Scientist: How does an antibody grip a surface where greasy side chains lie among charged ones? Covering the first kind risks stripping water from the second.

Colleague: That is the problem on this response regulator from a Bacillota bacterium. Nothing here has been assayed, so the structures and all effects on binding are a model's predictions.

Scientist: The target sequence, possibly a single domain, is: MIRVLIADDYLPFRQVLKDFLETANPRLQVVVQASNGRDALNLLEKNPVDVALIDIRMPIMDGMELCRLIRKGWGQHIGIITYTGLNSPRLTAQALQTGADLHFVKPFELFALQSAVIKLGDSSKVAAVSVG

The starting Fv, with heavy chain (HC) and light chain (LC) each numbered sequentially, is: VH: QVQLQQSDAELVKPGASVKISCKASGYTFEEYNMHWAKQKPEQGLEWIGYINLLTDSTKYNEKFKGKATLTADKSSSTAYMQLNSLTSEDSAVYFCKRFDRGHWGQGTTLTVSS VL: DIQMTQSPASLSVSVGETVTITCRASENIFSSIAWYQQKQGKSPQLLVYAASKLADGVPSRFSGSGSGTQYSLKINSLQSEDFGSYYCQHYLMTPLTFGGGTRLEIK

Predicted complex (target, then binder):
């Protein structure tokens, strides 16, 4: 089981992502959802997550700040995928530099997103075993 | 190599139930959700629902809630769809499909005849 | 629910012609669309997924395009084995609805 967080303030798209990911693969479960980075961080402290899907633009605490704080608090134990509607090579580079493992620009192909989630979820579990 | 082998055609009376099987081979059964679709003669395809083969949880098209029940047996790598309270409107070809890039069973023809 | 409006319902064409089949989604599906070919008495076979990606083993005369709500399947230089029925299906969210289909016949 790969446990997924979705942080996105736009509920309809957040529900689309959840429905697609769980429809696409039995190993994927969206265990927590948040509408801003502050709530996402609070939920991460209470709930184990393997992969975080983070919209860059959110109120209260944006996705860049959330990404930095996840890396500070959980290191590489959580895979991070960021996404945005703005196609900017500078923004893509900034997300990766901030700690995202992958960055997607809308419109993105949902099977590519699913494959990325599985790959990062598998890497997270392998890394945990290797530490032991 | 990947194969979804469905059970043989069924001829049944109205009001009966039927259970269609879909035996998977060539891959790890639990790695993909199993979906089901209905195709009536000279009509389009309808999505029925899926079963999560790790957790046994299901999701149904509202049109088929109460009509179809999806189950699986992991020890035999077989998914099942039971159709209840059959009427002539249930006469169709039913397909299982792996939720991936195009693996379908061969189809099972159901004929409901009084 | 997302509706898929597929056109035309049928076509009569000759071998060697170019064919275009269209699907319109009732809302943006973000290229989450597959195209299937179905021969008489057979199960559907995947041709294209993600709007434009060709499935393994599918001849290059098939191509898909589109974005948003408008999508197309194109068959260049039609071959005799290409006759049959074609369906689009979105896979963005449940229910995973199909288009009404297109029957492609020899003229």
């Amino acid at each position: 089981m790969i446990r997924v967080l979705i942080a996105d303030d736009y509920l309809p798209f957040r529900q689309v992502l959840k429905d697609f990911l769980e429809t696409a693969n039995p190993r994927l479960q969206v265990v927590v959802q948040a509408s801003n980075g502050r709530d996402a961080l609070n939920l991460l402290e209470k709930n184990p997550v393997d992969v975080a899907l983070i919209d860059i633009r959110m109120p209260i605490m944006d996705g860049m700040e959330l990404c930095r704080l996840i890396r500070k608090g959980w290191g590489q134990h959580i895979g991070i995928i960021t996404y945005t509607g703005l196609n900017s090579p500078r923004l893509t580079a900034q997300a990766l530099q901030t700690g995202a493992d992958l960055h997607f620009v809308k419109p993105f192909e949902l099977f590519a997103l699913q494959s990325a989630v599985i790959k990062l979820g598998d890497s997270s579990k392998v890394a945990a075993v290797s530490v032991g | 190599q990947v194969q979804l082998q469905q059970s043989d055609a069924e001829l049944v009376k109205p009001g009966a139930s039927v259970k269609i099987s879909c035996k998977a081979s060539g891959y790890t059964f639990e790695e993909y959700n199993m979906h089901w679709a209905k195709q009536k003669p000279e009509q389009g395809l309808e999505w029925i629902g899926y079963i999560n083969l790790l957790t046994d949880s299901t999701k149904y098209n509202e049109k088929f809630k109460g009509k179809a029940t999806l189950t699986a047996d992991k020890s035999s790598s077989t998914a099942y769809m039971q159709l209840n309270s059959l009427t002539s409107e249930d006469s169709a070809v039913y397909f299982c499909k792996r939720f991936d890039r195009g693996h379908w069973g061969q189809g099972t023809t159901l004929t409901v005849s009084s | 629910d997302i509706q898929m409006t597929q056109s035309p319902a049928s076509l009569s064409v000759s071998v060697g012609e170019t064919v275009t089949i269209t699907c319109r989604a009732s809302e943006n599906i973000f290229s989450s669309i597959a195209w299937y070919q179905q021969k008489q008495g057979k199960s559907p076979q995947l041709l294209v997924y993600a709007a434009s990606k060709l499935a393994d083993g599918v001849p290059s005369r098939f191509s898909g395009s589109g974005s948003g709500t408008q999508y197309s399947l194109k068959i260049n230089s039609l071959q005799s084995e290409d006759f049959g029925s074609y369906y689009c299906q979105h896979y963005l969210m449940t229910p995973l609805t199909f288009g009404g289909g297109t029957r492609l016949e020899i003229k």

Where does it sit?

Colleague: Residues without HC or LC belong to the target. The HC covers a helix end and loop, from E22 to R27, and reaches F111. The LC meets V16, F20, F111 and E109. Both chains contact D19.

Scientist: The first candidate has HC N33→D, HC L54→K and LC K53→R. What happens?

Colleague: Computed binding goes down, and the new pose is uncertain. HC N33 hydrogen-bonds to the backbone of E22 and T23, which aspartate, lacking a donor, may struggle to do. HC L54 rests against P26 and R27, and LC K53 pairs with E109. Any of the three could be responsible.

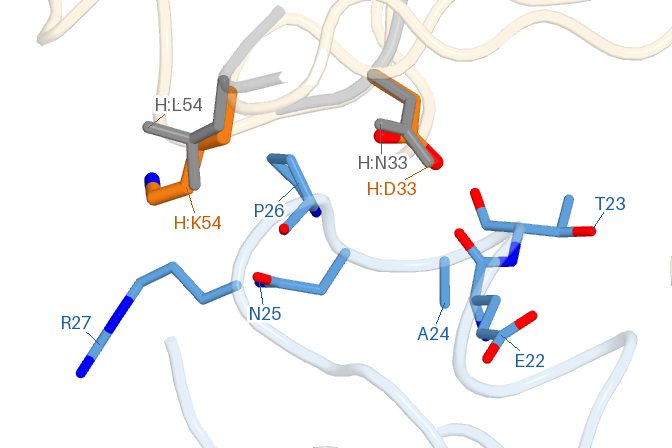
HC N33→D and L54→K overlaid on the earlier pose near E22 to R27, with old side chains gray, new ones orange and target residues blue. Here and below, any dashes link polar atoms that lie close in one sampled model; the discussion ignores those that don't recur across predictions.

Scientist: What about HC E31→L, Y32→F and Y50→S?

Colleague: That is a poorer predicted binder, with no reliable pose. HC E31 and Y32 only graze the P26 loop, while HC Y50 lies against T23. Serine may leave a gap there, though that mutation isn't isolated.

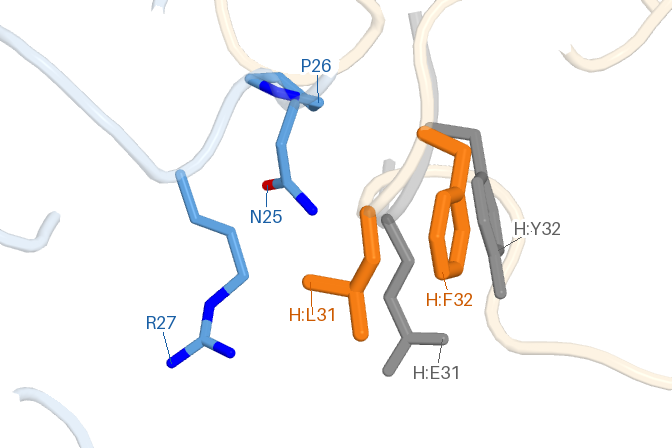
HC E31→L and Y32→F beside N25, P26 and R27.

Scientist: And HC F99→Q alone?

Colleague: It is expected to hurt. This CDR-H3 ring nestles among T23, A24 and F111. Glutamine's placement is unclear, but a polar amide probably replaces that nonpolar contact poorly.

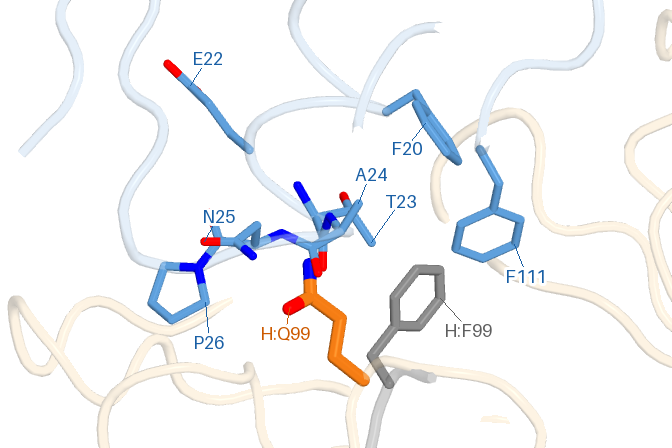
HC F99→Q overlaid on the earlier pose near F20, T23, A24 and F111.

Scientist: How does LC L92→P fare?

Colleague: Computed binding goes up, making this the working design. The CDR-L3 proline keeps the V16 contact and adds a backbone-to-backbone hydrogen bond with F20, while LC F30 now reaches V16. Proline's rigidity may reposition the loop.

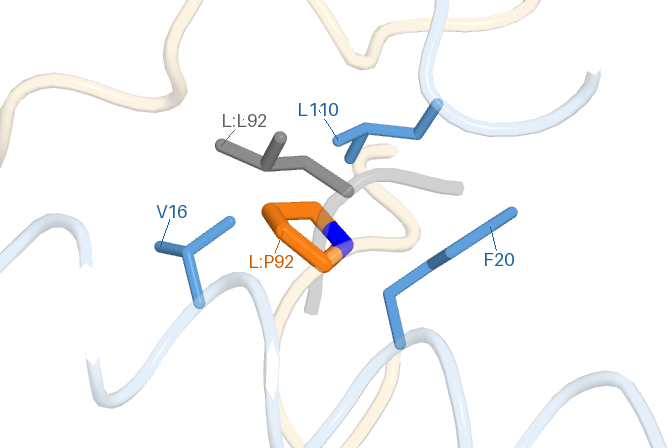
LC L92→P beside V16, F20 and L110.

Scientist: Suppose we combine HC R101→D, LC P92→L and LC M93→I?

Colleague: Computed binding drops sharply. In the working design, HC R101 touches F111, LC P92 has its backbone bond, and LC M93 spans Q15, V16 and D19. Without a dependable new pose, the cause stays open.

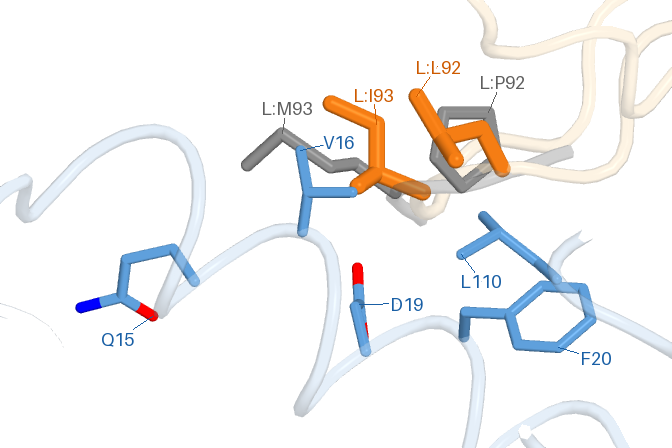
LC P92→L and M93→I near Q15, V16, D19 and F20.

Scientist: And LC P92→L and M93→I with HC E30→M instead?

Colleague: Again a large predicted loss, with the pose unresolved. HC E30 only brushes P26, so suspicion falls on the shared LC pair, at least in this background.

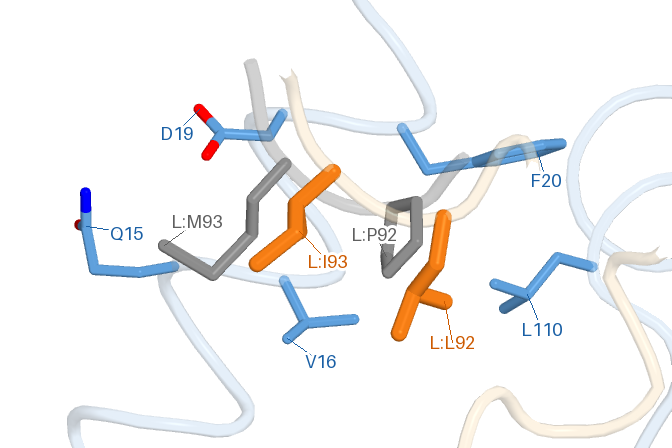
LC P92→L and M93→I beside V16, D19, F20 and L110.

Scientist: What do HC F99→V, LC F30→L and LC S32→L do?

Colleague: They are predicted to weaken binding greatly. Two rings go at once: HC F99, which here also meets F20, and LC F30, which covers Y10, P12, F13 and V16. Leucine might also crowd L110, which LC S32 skims, but there is no trustworthy pose to check.

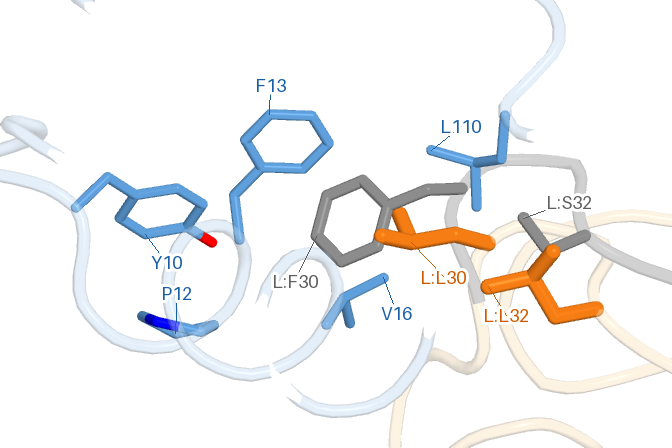
LC F30→L and S32→L near Y10, P12, F13, V16 and L110.

Scientist: Is LC M93→I any different by itself?

Colleague: Computed binding is about unchanged, so the working design stays. Isoleucine keeps V16 but gives up Q15 and D19, suggesting that nonpolar cover for V16 is enough here.

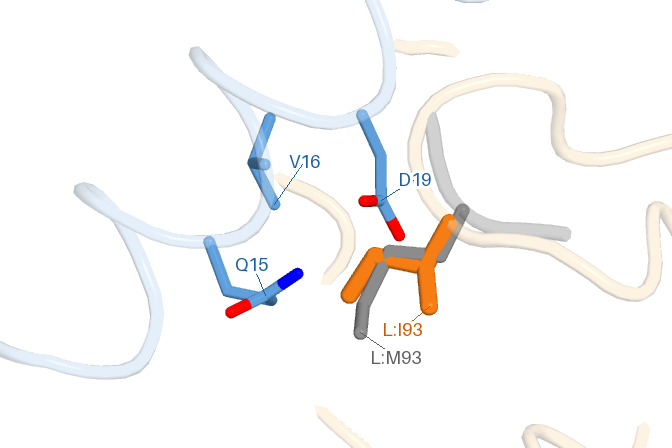
LC M93→I beside Q15, V16 and D19.

Scientist: How about HC H35→L, HC F99→W and LC F30→M?

Colleague: A much poorer predicted binder, whose placement is doubtful. Tryptophan may be too bulky between F20, T23, A24 and F111. But the candidate also removes polar HC H35 from near T23 and the LC F30 ring from F13, so blame can't be assigned.

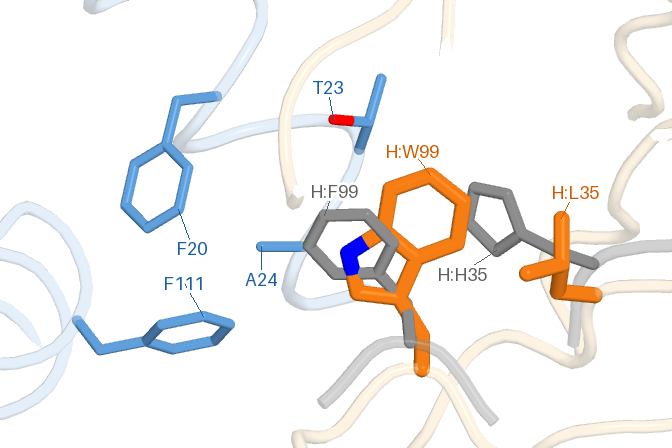
HC F99→W and H35→L near F20, T23, A24 and F111.

Scientist: What if LC F30→M joins LC P92→L and M93→I?

Colleague: That is a predicted gain, and all three enter the working design. LC M30 touches only F13, LC L92 keeps V16 without proline's backbone bond, and LC I93 meets V16 and D19. The starting design's salt bridge from LC K53 to E109 returns, as do hydrogen bonds from LC T94 to D19. Each mutation has also appeared in a losing candidate, so they seem to depend on context; flexible methionine may let the LC settle differently.

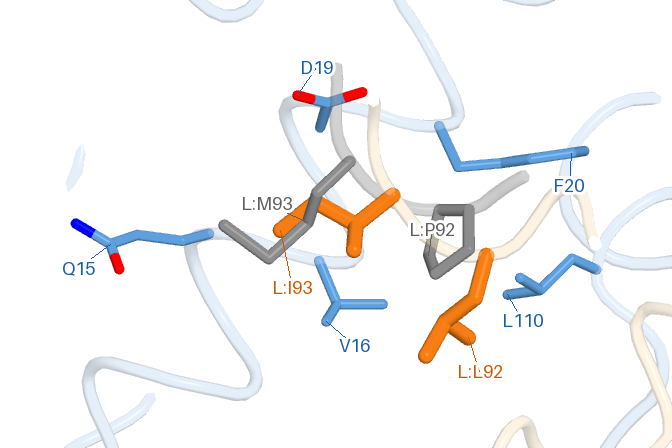
LC M93→I and P92→L beside Q15, V16, D19 and F20.

Scientist: From there, what of HC E30→M, HC L54→K and LC A50→G?

Colleague: Computed binding falls steeply. HC M30 stays peripheral. HC K54 still lies against P26 and R27, but brings a positive charge beside arginine, and glycine at LC 50 nearly loses E109. Either could outweigh the new hydrogen bond from LC Y91 to E109.

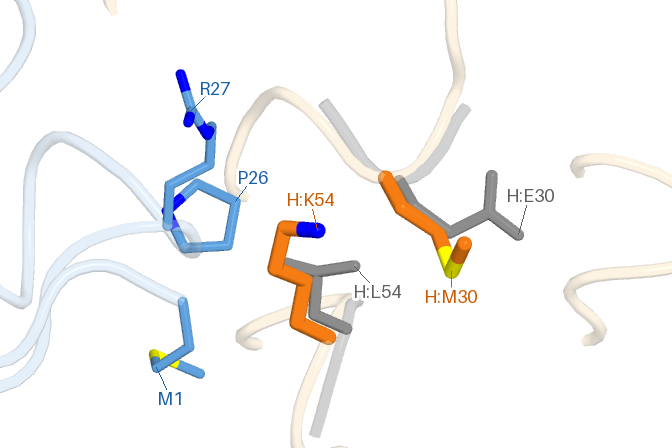
HC L54→K and E30→M near M1, P26 and R27.

Scientist: And HC Y32→R, N52→A and F99→Y?

Colleague: They are expected to hurt badly. Alanine loses the hydrogen bond from HC N52 to the P26 backbone and most of that contact. HC Y99 keeps the ring's neighbours but may bury a hydroxyl, while HC R32 only skirts N25 and P26. The lost bond is a plausible cause, though unproven.

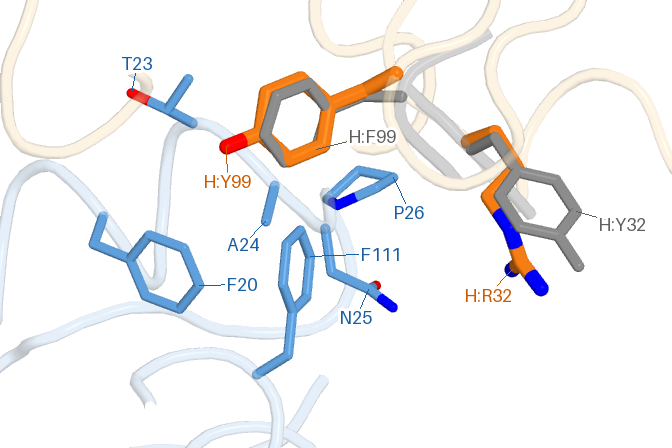
HC F99→Y and Y32→R near T23, A24, N25, P26 and F111.

Scientist: What comes of HC Y50→W, LC A50→N and LC L96→A?

Colleague: Computed binding holds roughly level, and none is kept. HC W50 reaches E22 and hydrogen-bonds to T23, LC N50 hydrogen-bonds to E109, and LC 96 loses its faint touch on T23. The new bonds may merely replace bonds to water.

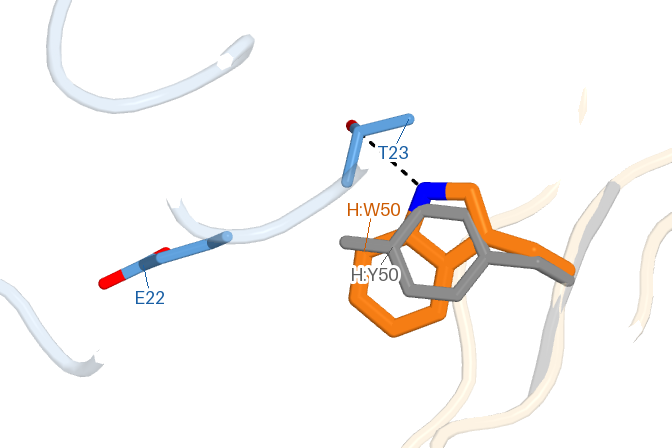
HC Y50→W beside E22 and T23.

Scientist: How do HC E30→M, D100→S and R101→D turn out?

Colleague: They give a better predicted binder, which becomes the working design. HC S100 now rests against F111, where aspartate made no lasting contact; a small neutral residue plausibly suits that ring better. HC M30 still only brushes P26, and HC 101 has no stable contact before or after. Serine is the visible change, but can't take sole credit.

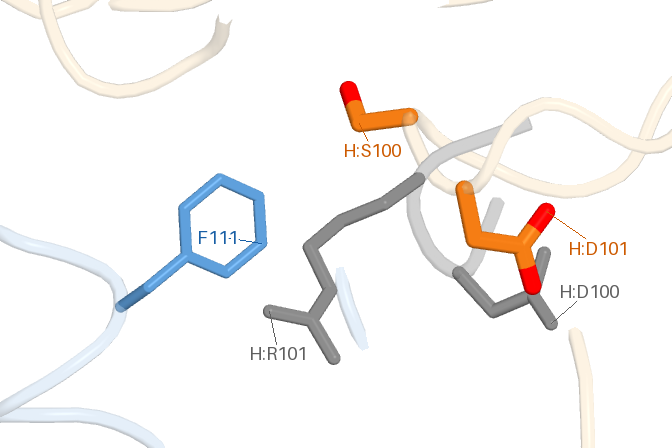
HC D100→S and R101→D near F111, with the old binder overlaid on the new pose.

Scientist: And HC M30→E, HC L54→I and LC A50→T?

Colleague: There is no real predicted change, so the working design stands. HC I54 adds M1 to P26 and R27, LC T50 stays against E109, and HC 30 remains marginal. Meanwhile HC H35 loses a hydrogen bond to the T23 backbone and LC I93 loses Q15, perhaps cancelling any benefit.

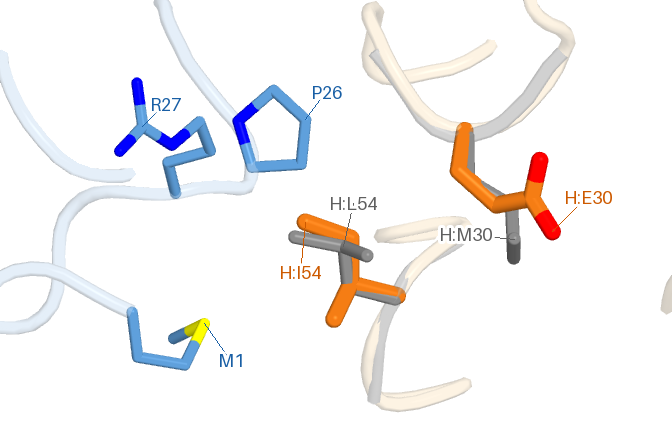
HC L54→I and M30→E near M1, P26 and R27.

Scientist: Which design is best overall?

Colleague: The one carrying HC E30→M, D100→S and R101→D with LC F30→M and M93→I. It is a far better predicted binder than the start, with a confidently modelled interface: VH: QVQLQQSDAELVKPGASVKISCKASGYTFMEYNMHWAKQKPEQGLEWIGYINLLTDSTKYNEKFKGKATLTADKSSSTAYMQLNSLTSEDSAVYFCKRFSDGHWGQGTTLTVSS VL: DIQMTQSPASLSVSVGETVTITCRASENIMSSIAWYQQKQGKSPQLLVYAASKLADGVPSRFSGSGSGTQYSLKINSLQSEDFGSYYCQHYLITPLTFGGGTRLEIK

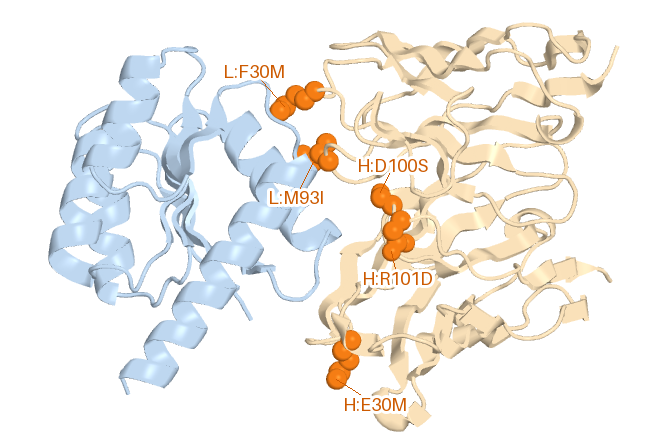
The whole final complex, with the target pale blue, the binder pale orange and side chains that differ from the start as orange spheres.

Scientist: So what does this target want?

Colleague: The predictions favor nonpolar cover for its hydrophobic patch. That means phenylalanine at HC 99 among F20, T23, A24 and F111, with LC Y91 and small, neutral HC S100 alongside. LC M30, L92 and I93 work as a set over F13 and V16.

Around the patch, they favor keeping the polar partners: HC N33, H35 and N52 for the backbone at E22, T23 and P26, HC K59 and LC T94 for D19, and LC K53 for E109. An aromatic at HC 50 and an aliphatic residue at HC 54 appear to suit T23 and P26 respectively.

They argue against glutamine at HC 99 and, less directly because other mutations came along, against valine, tryptophan or tyrosine there, lysine at HC 54, and replacing either asparagine. Extra contacts alone don't guarantee a predicted gain.